# Tuning an antibody Fv against a bacterial thioredoxin family protein

The starting design was an antibody Fv that sat across several loops and a neighbouring helix of a bacterial thioredoxin family protein. Nothing here was measured: all structures and outcomes were computed predictions.

Target sequence: MKIQVLHIEDCPNWQEAGDRVRLVLDSIGRGDVPVEFVLIRTEAEAVSSGFAGSPTILLDGQDLFPSQGNTADLACRVYLTERGFAGAPTVGQLERTLQEREALSGDRS

Starting design: VH: QVQLVQSGAEVKKPGASVKVSCKGSGYSITNDIIHWVRQAPGQRLEWIGEIFPHQGLTKYNQKFKGRVTLTVDISASTAYMELSSLRSEDTAVYYCARIDLMSSSDALDIWGQGTLVTVSS VL: DVVMTQSPLSLPVTPGEPASISCRSSQSLLLEKGKYLLNWYLQKPGQSPQLLIYGASNRASGVPDRFSGSGSGTDFTLKISRVEAEDVGVYYCMQSLQLPFTFGQGTKVEIK

This is the structural model for those sequences.
Amino acid sequence: MKIQVLHIEDCPNWQEAGDRVRLVLDSIGRGDVPVEFVLIRTEAEAVSSGFAGSPTILLDGQDLFPSQGNTADLACRVYLTERGFAGAPTVGQLERTLQEREALSGDRS
Amino acid sequence: QVQLVQSGAEVKKPGASVKVSCKGSGYSITNDIIHWVRQAPGQRLEWIGEIFPHQGLTKYNQKFKGRVTLTVDISASTAYMELSSLRSEDTAVYYCARIDLMSSSDALDIWGQGTLVTVSS
Amino acid sequence: DVVMTQSPLSLPVTPGEPASISCRSSQSLLLEKGKYLLNWYLQKPGQSPQLLIYGASNRASGVPDRFSGSGSGTDFTLKISRVEAEDVGVYYCMQSLQLPFTFGQGTKVEIK
Repeated sequence: MKIQVLHIEDCPNWQEAGDRVRLVLDSIGRGDVPVEFVLIRTEAEAVSSGFAGSPTILLDGQDLFPSQGNTADLACRVYLTERGFAGAPTVGQLERTLQEREALSGDRS
Repeated sequence: QVQLVQSGAEVKKPGASVKVSCKGSGYSITNDIIHWVRQAPGQRLEWIGEIFPHQGLTKYNQKFKGRVTLTVDISASTAYMELSSLRSEDTAVYYCARIDLMSSSDALDIWGQGTLVTVSS
Repeated sequence: DVVMTQSPLSLPVTPGEPASISCRSSQSLLLEKGKYLLNWYLQKPGQSPQLLIYGASNRASGVPDRFSGSGSGTDFTLKISRVEAEDVGVYYCMQSLQLPFTFGQGTKVEIK
């Protein structure tokens, strides 16, 4: 299990997104999972990394929020939250998504 | 200098529509979330809705229940609010304001100058 | 909708003296540990609102340090340590935890 937070220099929301991911991983007993921050500088890097706006959160190379809000541009990303549009997913959104992905991967055990 | 510049005052009759513009001056609104807020005489500020210009995504206050439409012209760096089926109660100053996704504040940090819309018979 | 209640609604002040404005919400504004989605605005006469405080206690860029915000849960306070003539206007609290965003009634601060 590998978490990457892809971001651009101009969008500061990656720090908050990373902190929330760390909080959730710890709370579900996955303190062993590292969170890697990947700075995207060019469109070529964006295409090759699966970047879909800053921040993009990948679990094993797959976007945690493969929604219609994605963008290939080197730009900030919005997440649709219960509080409206925001620059990062909420703790609750991350909990639900990560627990769902853990339940699916539990088929290997 | 970064500004939001709104279109001028409007006088309308009940049942008409109004479209207010909000232009980003000196910058592109692409990475903003543009919010619309109104203030009727002697009343509270009232949130109308929000739009993310880059993708045209919208959320509305249910109070306006299909009377409001938010749009954007990215190439003109301009957001629009259209309010239809106008009533005298819609007389207010209408503001656009932004949340800058490139800022950590998550707050409406820049406001347009306001547009007075008067609805009278 | 979250109801925002300010007190006082009118606050006459003498320049150089402190001022304090209370804002109460009908439910907690806690987003996550240490974060409350409560903002303060000043609308000076004839102007649009301007951001003073975000996240209950963070001063916006360019806001003088005589302005401070505090509070948690449902109870929040804006303080002006020494009121200046340029501080007159209507102060609003706003919550951004839940759609629709909602504002308090406003507190009119004026020189007496």

Binder residues are marked HC (heavy chain) or LC (light chain), and unmarked residues belong to the target. Numbering is sequential along each chain rather than following an antibody scheme.

HC I33, HC E50, HC L57 and HC K59 surrounded target F85, while HC F52 and HC L101 covered V78. The light chain placed leucines around R83 and formed salt bridges with E16 and R20. Each round made substitutions in the best design so far, called the reference, and was compared with it.

## The heavy chain around target C76

Round 1 tried HC M102->E in CDR-H3, and the predicted complex stayed about as stable as before. The methionine had rested against D10, whereas the glutamate only grazed D10, P12 and C76, and HC K59 lost its contact with L80. An acid near D10 might have been repelled, so this position was probably only loosely engaged. The substitution was not kept.

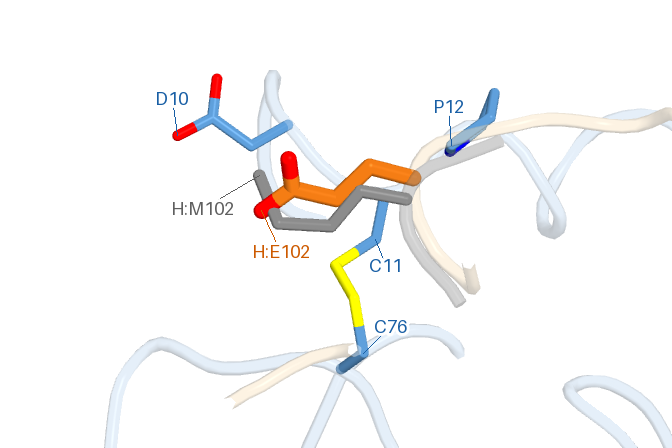
HC M102->E near D10, C11, P12 and C76, with the old side chain in gray, the new one in orange and target residues in blue. Each close-up shows one of several predicted models, with close polar atoms joined by dashes; the text follows the consensus of the predictions, so the two can differ.

Round 2 was HC N31->D in CDR-H1, and its predicted effect on binding was neutral. Both side chains just brushed A75 and C76, although HC M102 picked up a contact with C76. A similarly sized residue at the rim apparently mattered little, even with a charge, and the reference stayed.

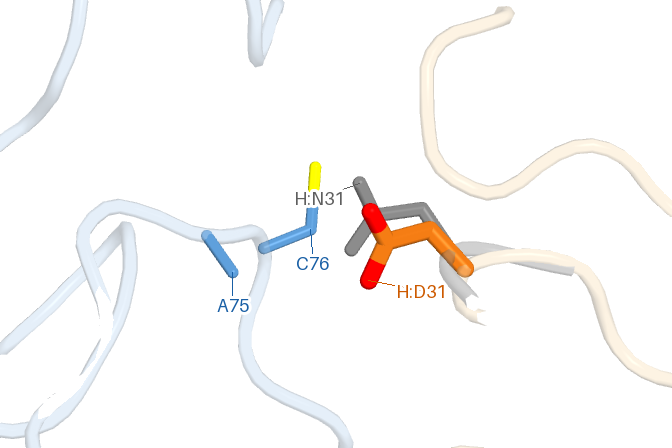
HC N31->D beside target A75 and C76.

Round 3's variant, HC L101->R in CDR-H3, showed a large loss in predicted affinity. Arginine still lay against C76 and V78 and added hydrogen bonds to the backbone of C76 and R77. However, its own backbone no longer bonded to N13, and HC K59 left L80. The new bonds probably could not repay the cost of burying a charge on this apolar patch.

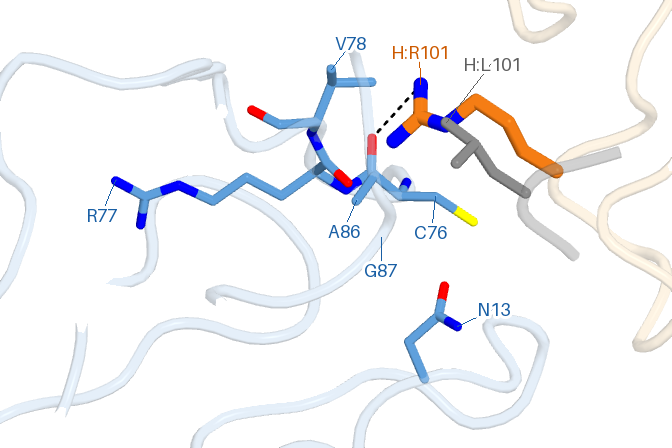
HC L101->R among target N13, C76, R77 and V78.

## The heavy chain around target F85 and V78

In round 4, owing to HC I33->Y, HC E50->P and LC E32->S, the modelled complex weakened greatly. The two original heavy-chain residues had flanked F85, with HC E50 also bonding to its backbone, and LC E32 had paired with R20. The variant could not be placed reliably, so its contacts were unknown. Crowding, a strand distorted by proline or the missing charge could each have contributed.

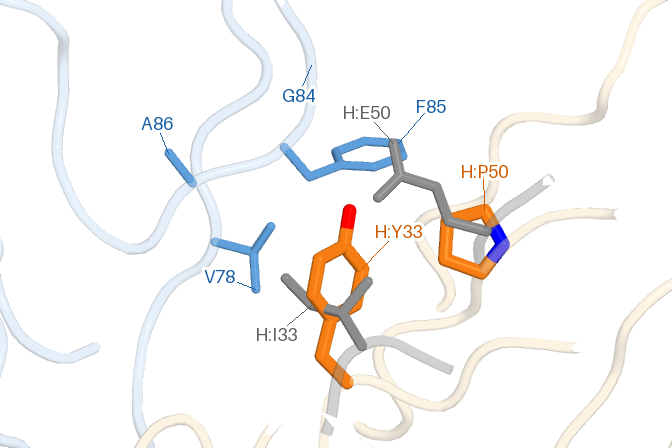
HC I33->Y and HC E50->P with target V78, G84, F85 and A86.

Round 5 combined HC N31->Y, HC Q55->S and HC L57->N, and the predicted effect was strongly unfavorable. In CDR-H2, HC Q55 had reached the backbone of G69 and N70, and HC L57 had leaned on F85. No trustworthy arrangement emerged for the variant. Serine may have been too short and asparagine too polar, but none of the three substitutions was isolated.

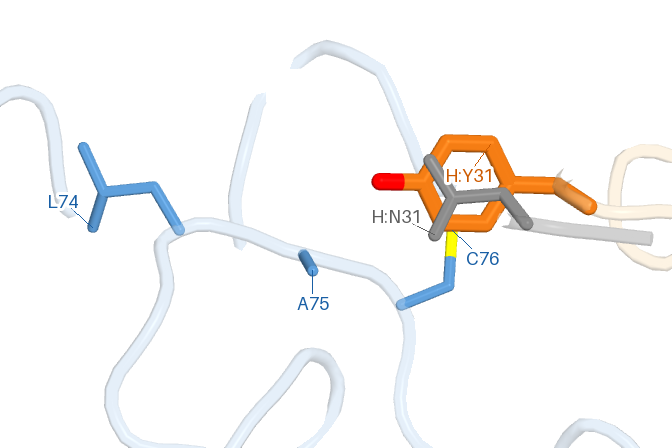
HC N31->Y next to target L74, A75 and C76.

Round 6 tested HC I33->W alone, which brought a large drop in computed affinity. Isoleucine in this CDR-H1 position had fitted against F85, and with tryptophan the binding geometry became uncertain. Together with the tyrosine in round 4, this suggested a space too tight for a large aromatic ring.

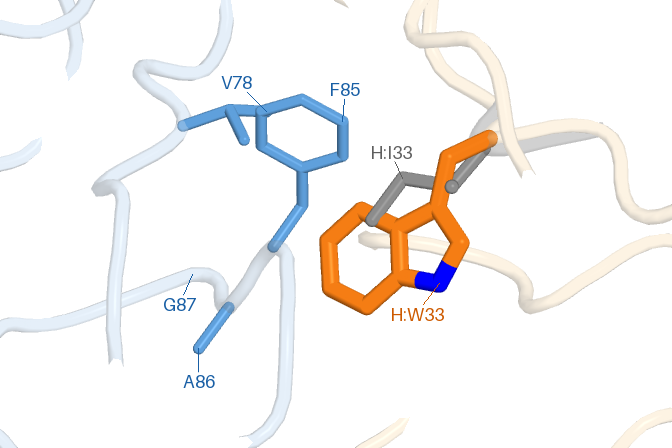
HC I33->W facing target V78, F85, A86 and G87.

With HC F52->R and HC L57->Q in round 7, the predicted complex became far weaker. These CDR-H2 residues had given V78 and F85 hydrophobic cover, and the variant had no dependable docking position. Polar replacements presumably suited that surface poorly, though their separate shares were unknown. The starting design remained the reference.

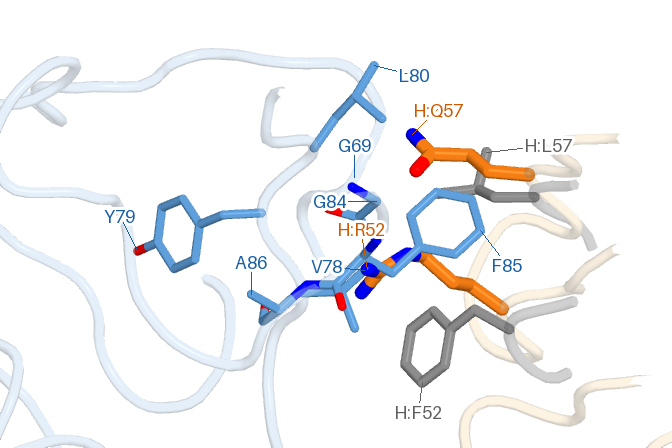
HC F52->R and HC L57->Q laid onto the reference pose, near target G69, V78, L80 and F85.

## CDR-L3 and CDR-H3

Round 8 introduced LC L97->I in CDR-L3, with a favorable effect on predicted binding. Leucine had only skimmed R83, and isoleucine skimmed both E82 and R83. The clearer change was nearby, where LC L99 gained a backbone-to-backbone hydrogen bond with E82. The beta-branched side chain may have settled the loop in a shape that allowed this bond. The variant became the reference.

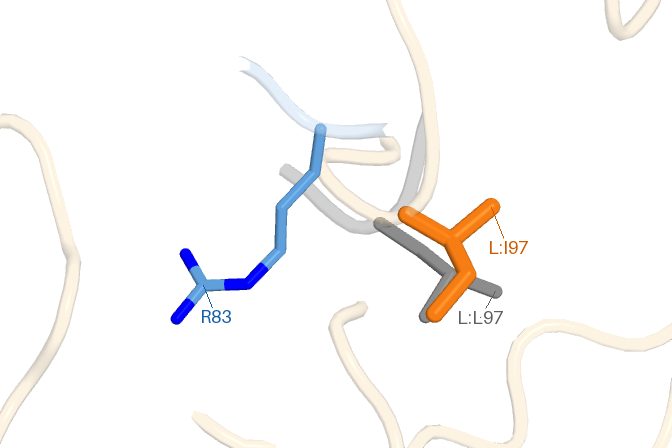
LC L97->I beside target R83.

Round 9's variant, HC M102->L with LC Q98->K, gained predicted affinity and was carried forward. The leucine traded methionine's packing against D10 for light contact with D10, C11, P12 and C76, while HC H54 came to rest on A75. The lysine, like the glutamine, stayed at the fringe of E82 and R83. Attraction to E82 or a less flexible side chain at HC 102 could have helped, but neither was tested alone.

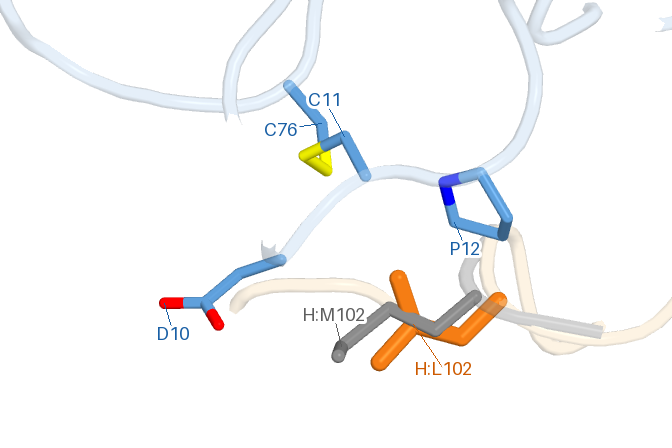
HC M102->L with target D10, C11, P12 and C76.

## The surfaces over target V78, P12 and R83

In round 10, HC F52->V, HC L101->Y and LC L37->M together weakened the modelled complex. Each kept its old partners: valine held V78 and added F85, tyrosine held N13 and V78 and added C76, and methionine stayed on R83. Other contacts appeared too, but HC H54 lost D73 and A75. A shift in CDR-H2 may have outweighed the added packing, and the set was dropped.

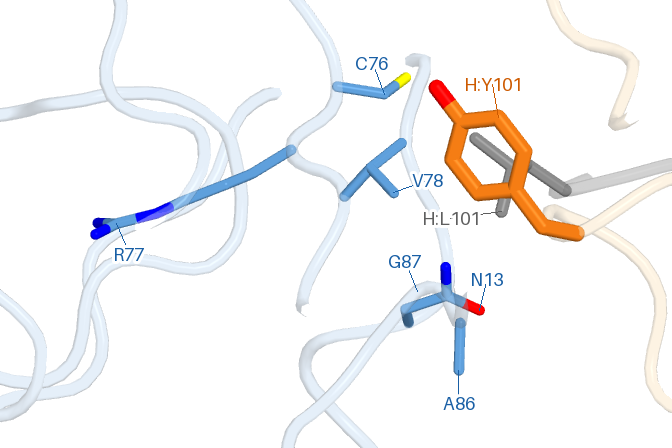
HC L101->Y among target N13, C76, R77 and V78.

Round 11 brought HC S104->T, HC S105->I and LC S96->G, with a neutral predicted effect. In CDR-H3, the threonine reached P12, while the isoleucine, like its serine predecessor, found no lasting partner. The glycine backbone bonded to R83, HC N31 engaged C76 and HC I33 met V78, but HC L101 lost its bond to N13. Gains and losses may have cancelled, and nothing was kept.

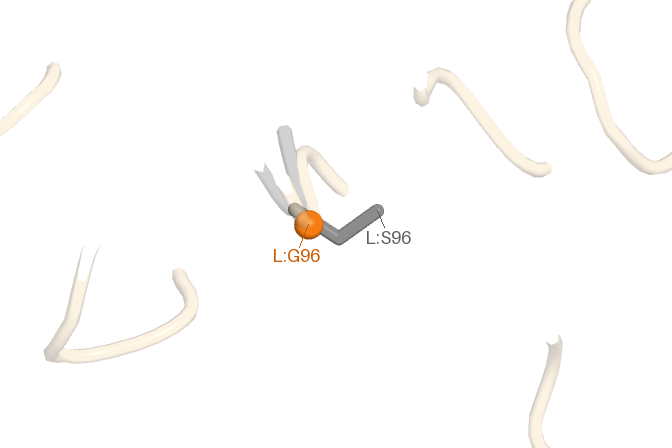
LC S96->G, with no target residue near enough to be drawn.

Round 12's variant, HC S104->T with LC L37->S and LC F101->W, showed essentially no change in computed affinity. Threonine again touched P12. Serine replaced leucine's packing against R83 with a hydrogen bond, and tryptophan bonded to the R83 backbone where phenylalanine had hardly made contact. Some packing was added elsewhere, while HC K59 lost L80. R83 seemed to accept polar partners too, but the reference stood.

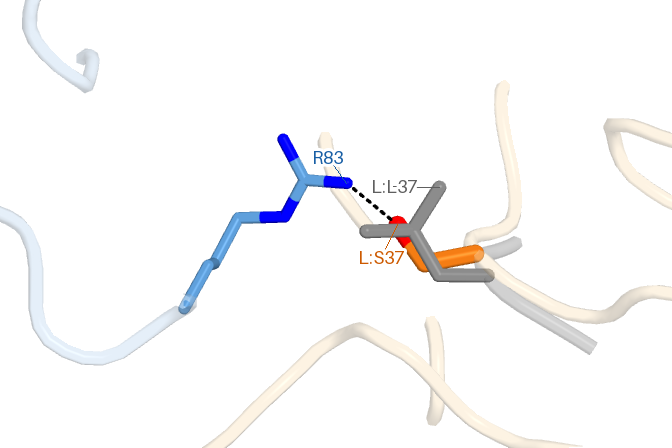
LC L37->S beside target R83.

## CDR-H2 and the light-chain rim

With HC H54->R in round 13, the predicted complex held about as well as before. Histidine had touched T71, D73 and A75 and hydrogen-bonded to D73. Arginine kept only A75 and formed no salt bridge with D73, while LC K35 moved near the like-charged R20. The D73 bond therefore looked dispensable, though the substitution was not adopted in this round.

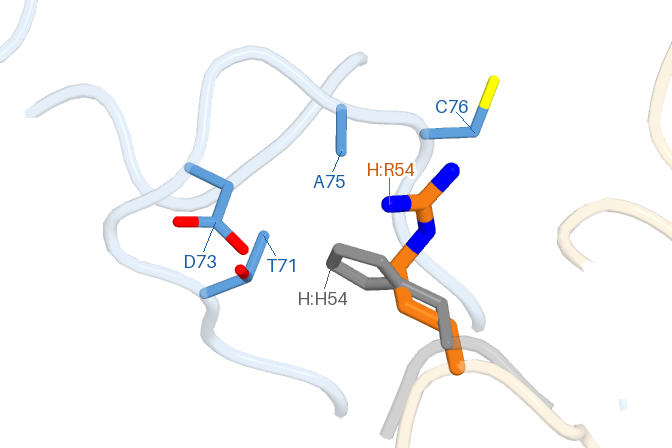
HC H54->R near target T71, D73, A75 and C76.

Round 14 was HC F52->I alone, and its effect was strongly unfavorable for predicted binding. Isoleucine touched V78 and F85, but HC H54 came away from D73 and A75, just as in round 10. Since round 13 had given up D73 without penalty, that bond alone was an unlikely explanation. More plausibly, the flat phenyl ring seated CDR-H2 in a way that smaller branched side chains could not.

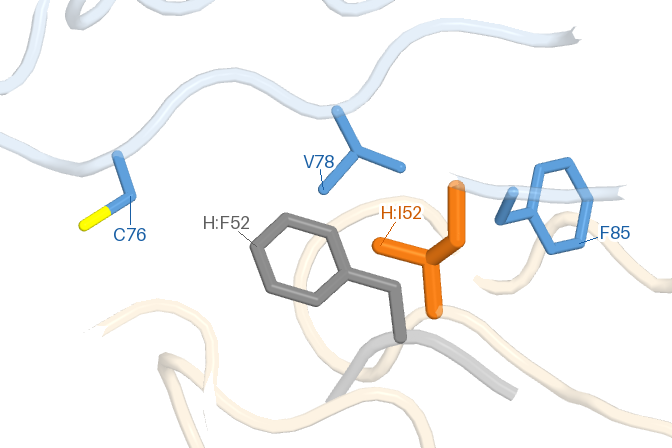
HC F52->I with target C76, V78 and F85.

Round 15's variant, HC H54->W, lost predicted affinity. Tryptophan preserved the bond to D73 and the packing against D73 and A75, giving up only T71, which arginine had also lost without harm. The contacts did not explain this result, although the bulky, rigid ring may have fitted awkwardly.

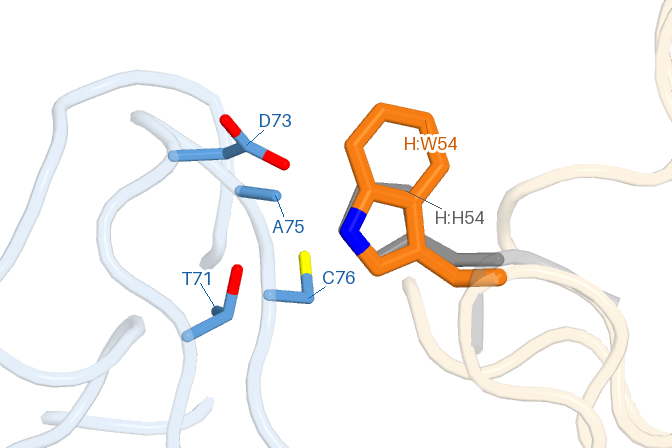
HC H54->W near target T71, D73, A75 and C76.

In round 16, owing to HC T58->F and LC I97->T, the computed complex weakened. Both positions stayed marginal, HC 58 next to F85 and LC 97 next to E82 and R83, and HC H54 lost A75. Threonine is also beta-branched, so LC 97 may have needed hydrophobic bulk as well, but the heavy-chain substitution could equally have been responsible.

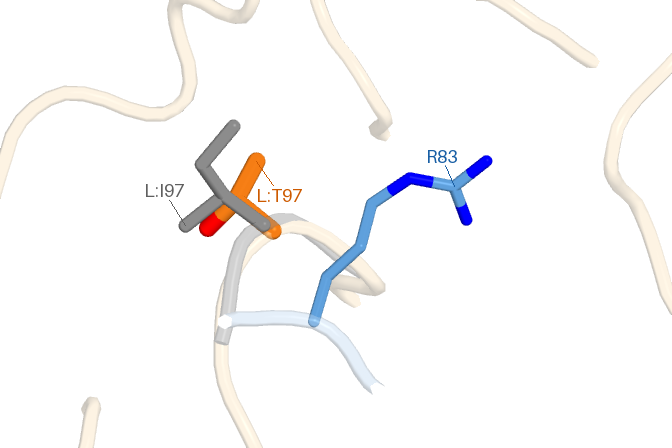
LC I97->T beside target R83.

Round 17 combined HC H54->R, LC E32->D and LC K33->P, and the predicted effect was favorable, making this the new reference. Arginine again kept only A75. In CDR-L1, aspartate preserved the salt bridge with R20 and remained near the like-charged E16, while proline settled against L23, where lysine had made no stable contact. Because HC H54->R alone had been neutral, the light-chain pair probably supplied the gain, perhaps through new apolar contact and a stiffer loop.

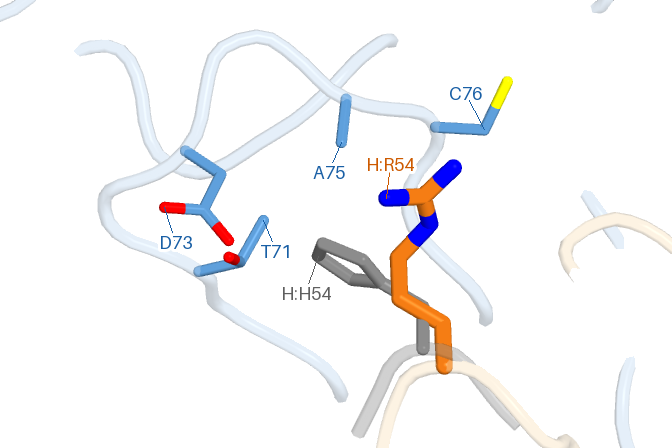
HC H54->R with target T71, D73, A75 and C76.

## The whole interface

The round 17 design was the best overall and was predicted to bind far better than the start. It carried LC L97->I from round 8, HC M102->L and LC Q98->K from round 9, and HC H54->R, LC E32->D and LC K33->P from round 17.

Final design: VH: QVQLVQSGAEVKKPGASVKVSCKGSGYSITNDIIHWVRQAPGQRLEWIGEIFPRQGLTKYNQKFKGRVTLTVDISASTAYMELSSLRSEDTAVYYCARIDLLSSSDALDIWGQGTLVTVSS VL: DVVMTQSPLSLPVTPGEPASISCRSSQSLLLDPGKYLLNWYLQKPGQSPQLLIYGASNRASGVPDRFSGSGSGTDFTLKISRVEAEDVGVYYCMQSIKLPFTFGQGTKVEIK

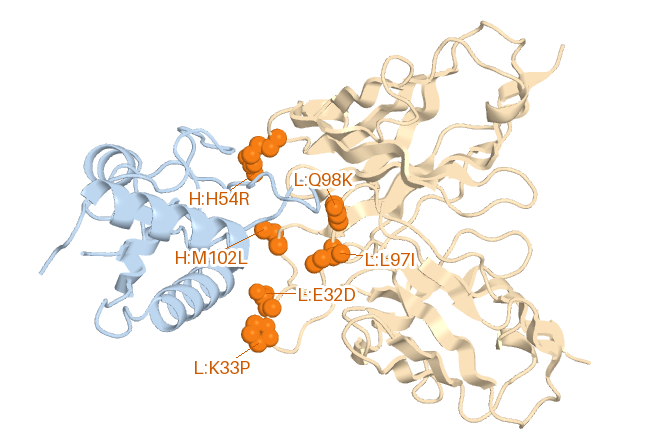
The final complex, with the target in pale blue, the binder in pale orange and side chains that differ from the start as orange spheres.

The predictions favored a closely fitted hydrophobic core over target V78 and F85: a compact aliphatic residue at HC 33, phenylalanine at HC 52, and leucines at HC 57 and HC 101. Around it, HC K59 lay along L80 and F85, and HC E50 and HC Q55 bonded to the target backbone. On the light chain they favored isoleucine at LC 97, with LC L99 bonding to the E82 backbone and joining LC L37 against R83. The best model also had an acid at LC 32 for R20, lysine at LC 35 for E16, and apolar contacts from LC P33 to L23 and from HC L102 to P12.

The predictions argued against a large ring at HC 33, a positive charge at HC 101, a smaller branched residue at HC 52 and tryptophan at HC 54. Extra contacts alone were a poor guide. What the models favored was leaving the core intact and adjusting the loops at its edge.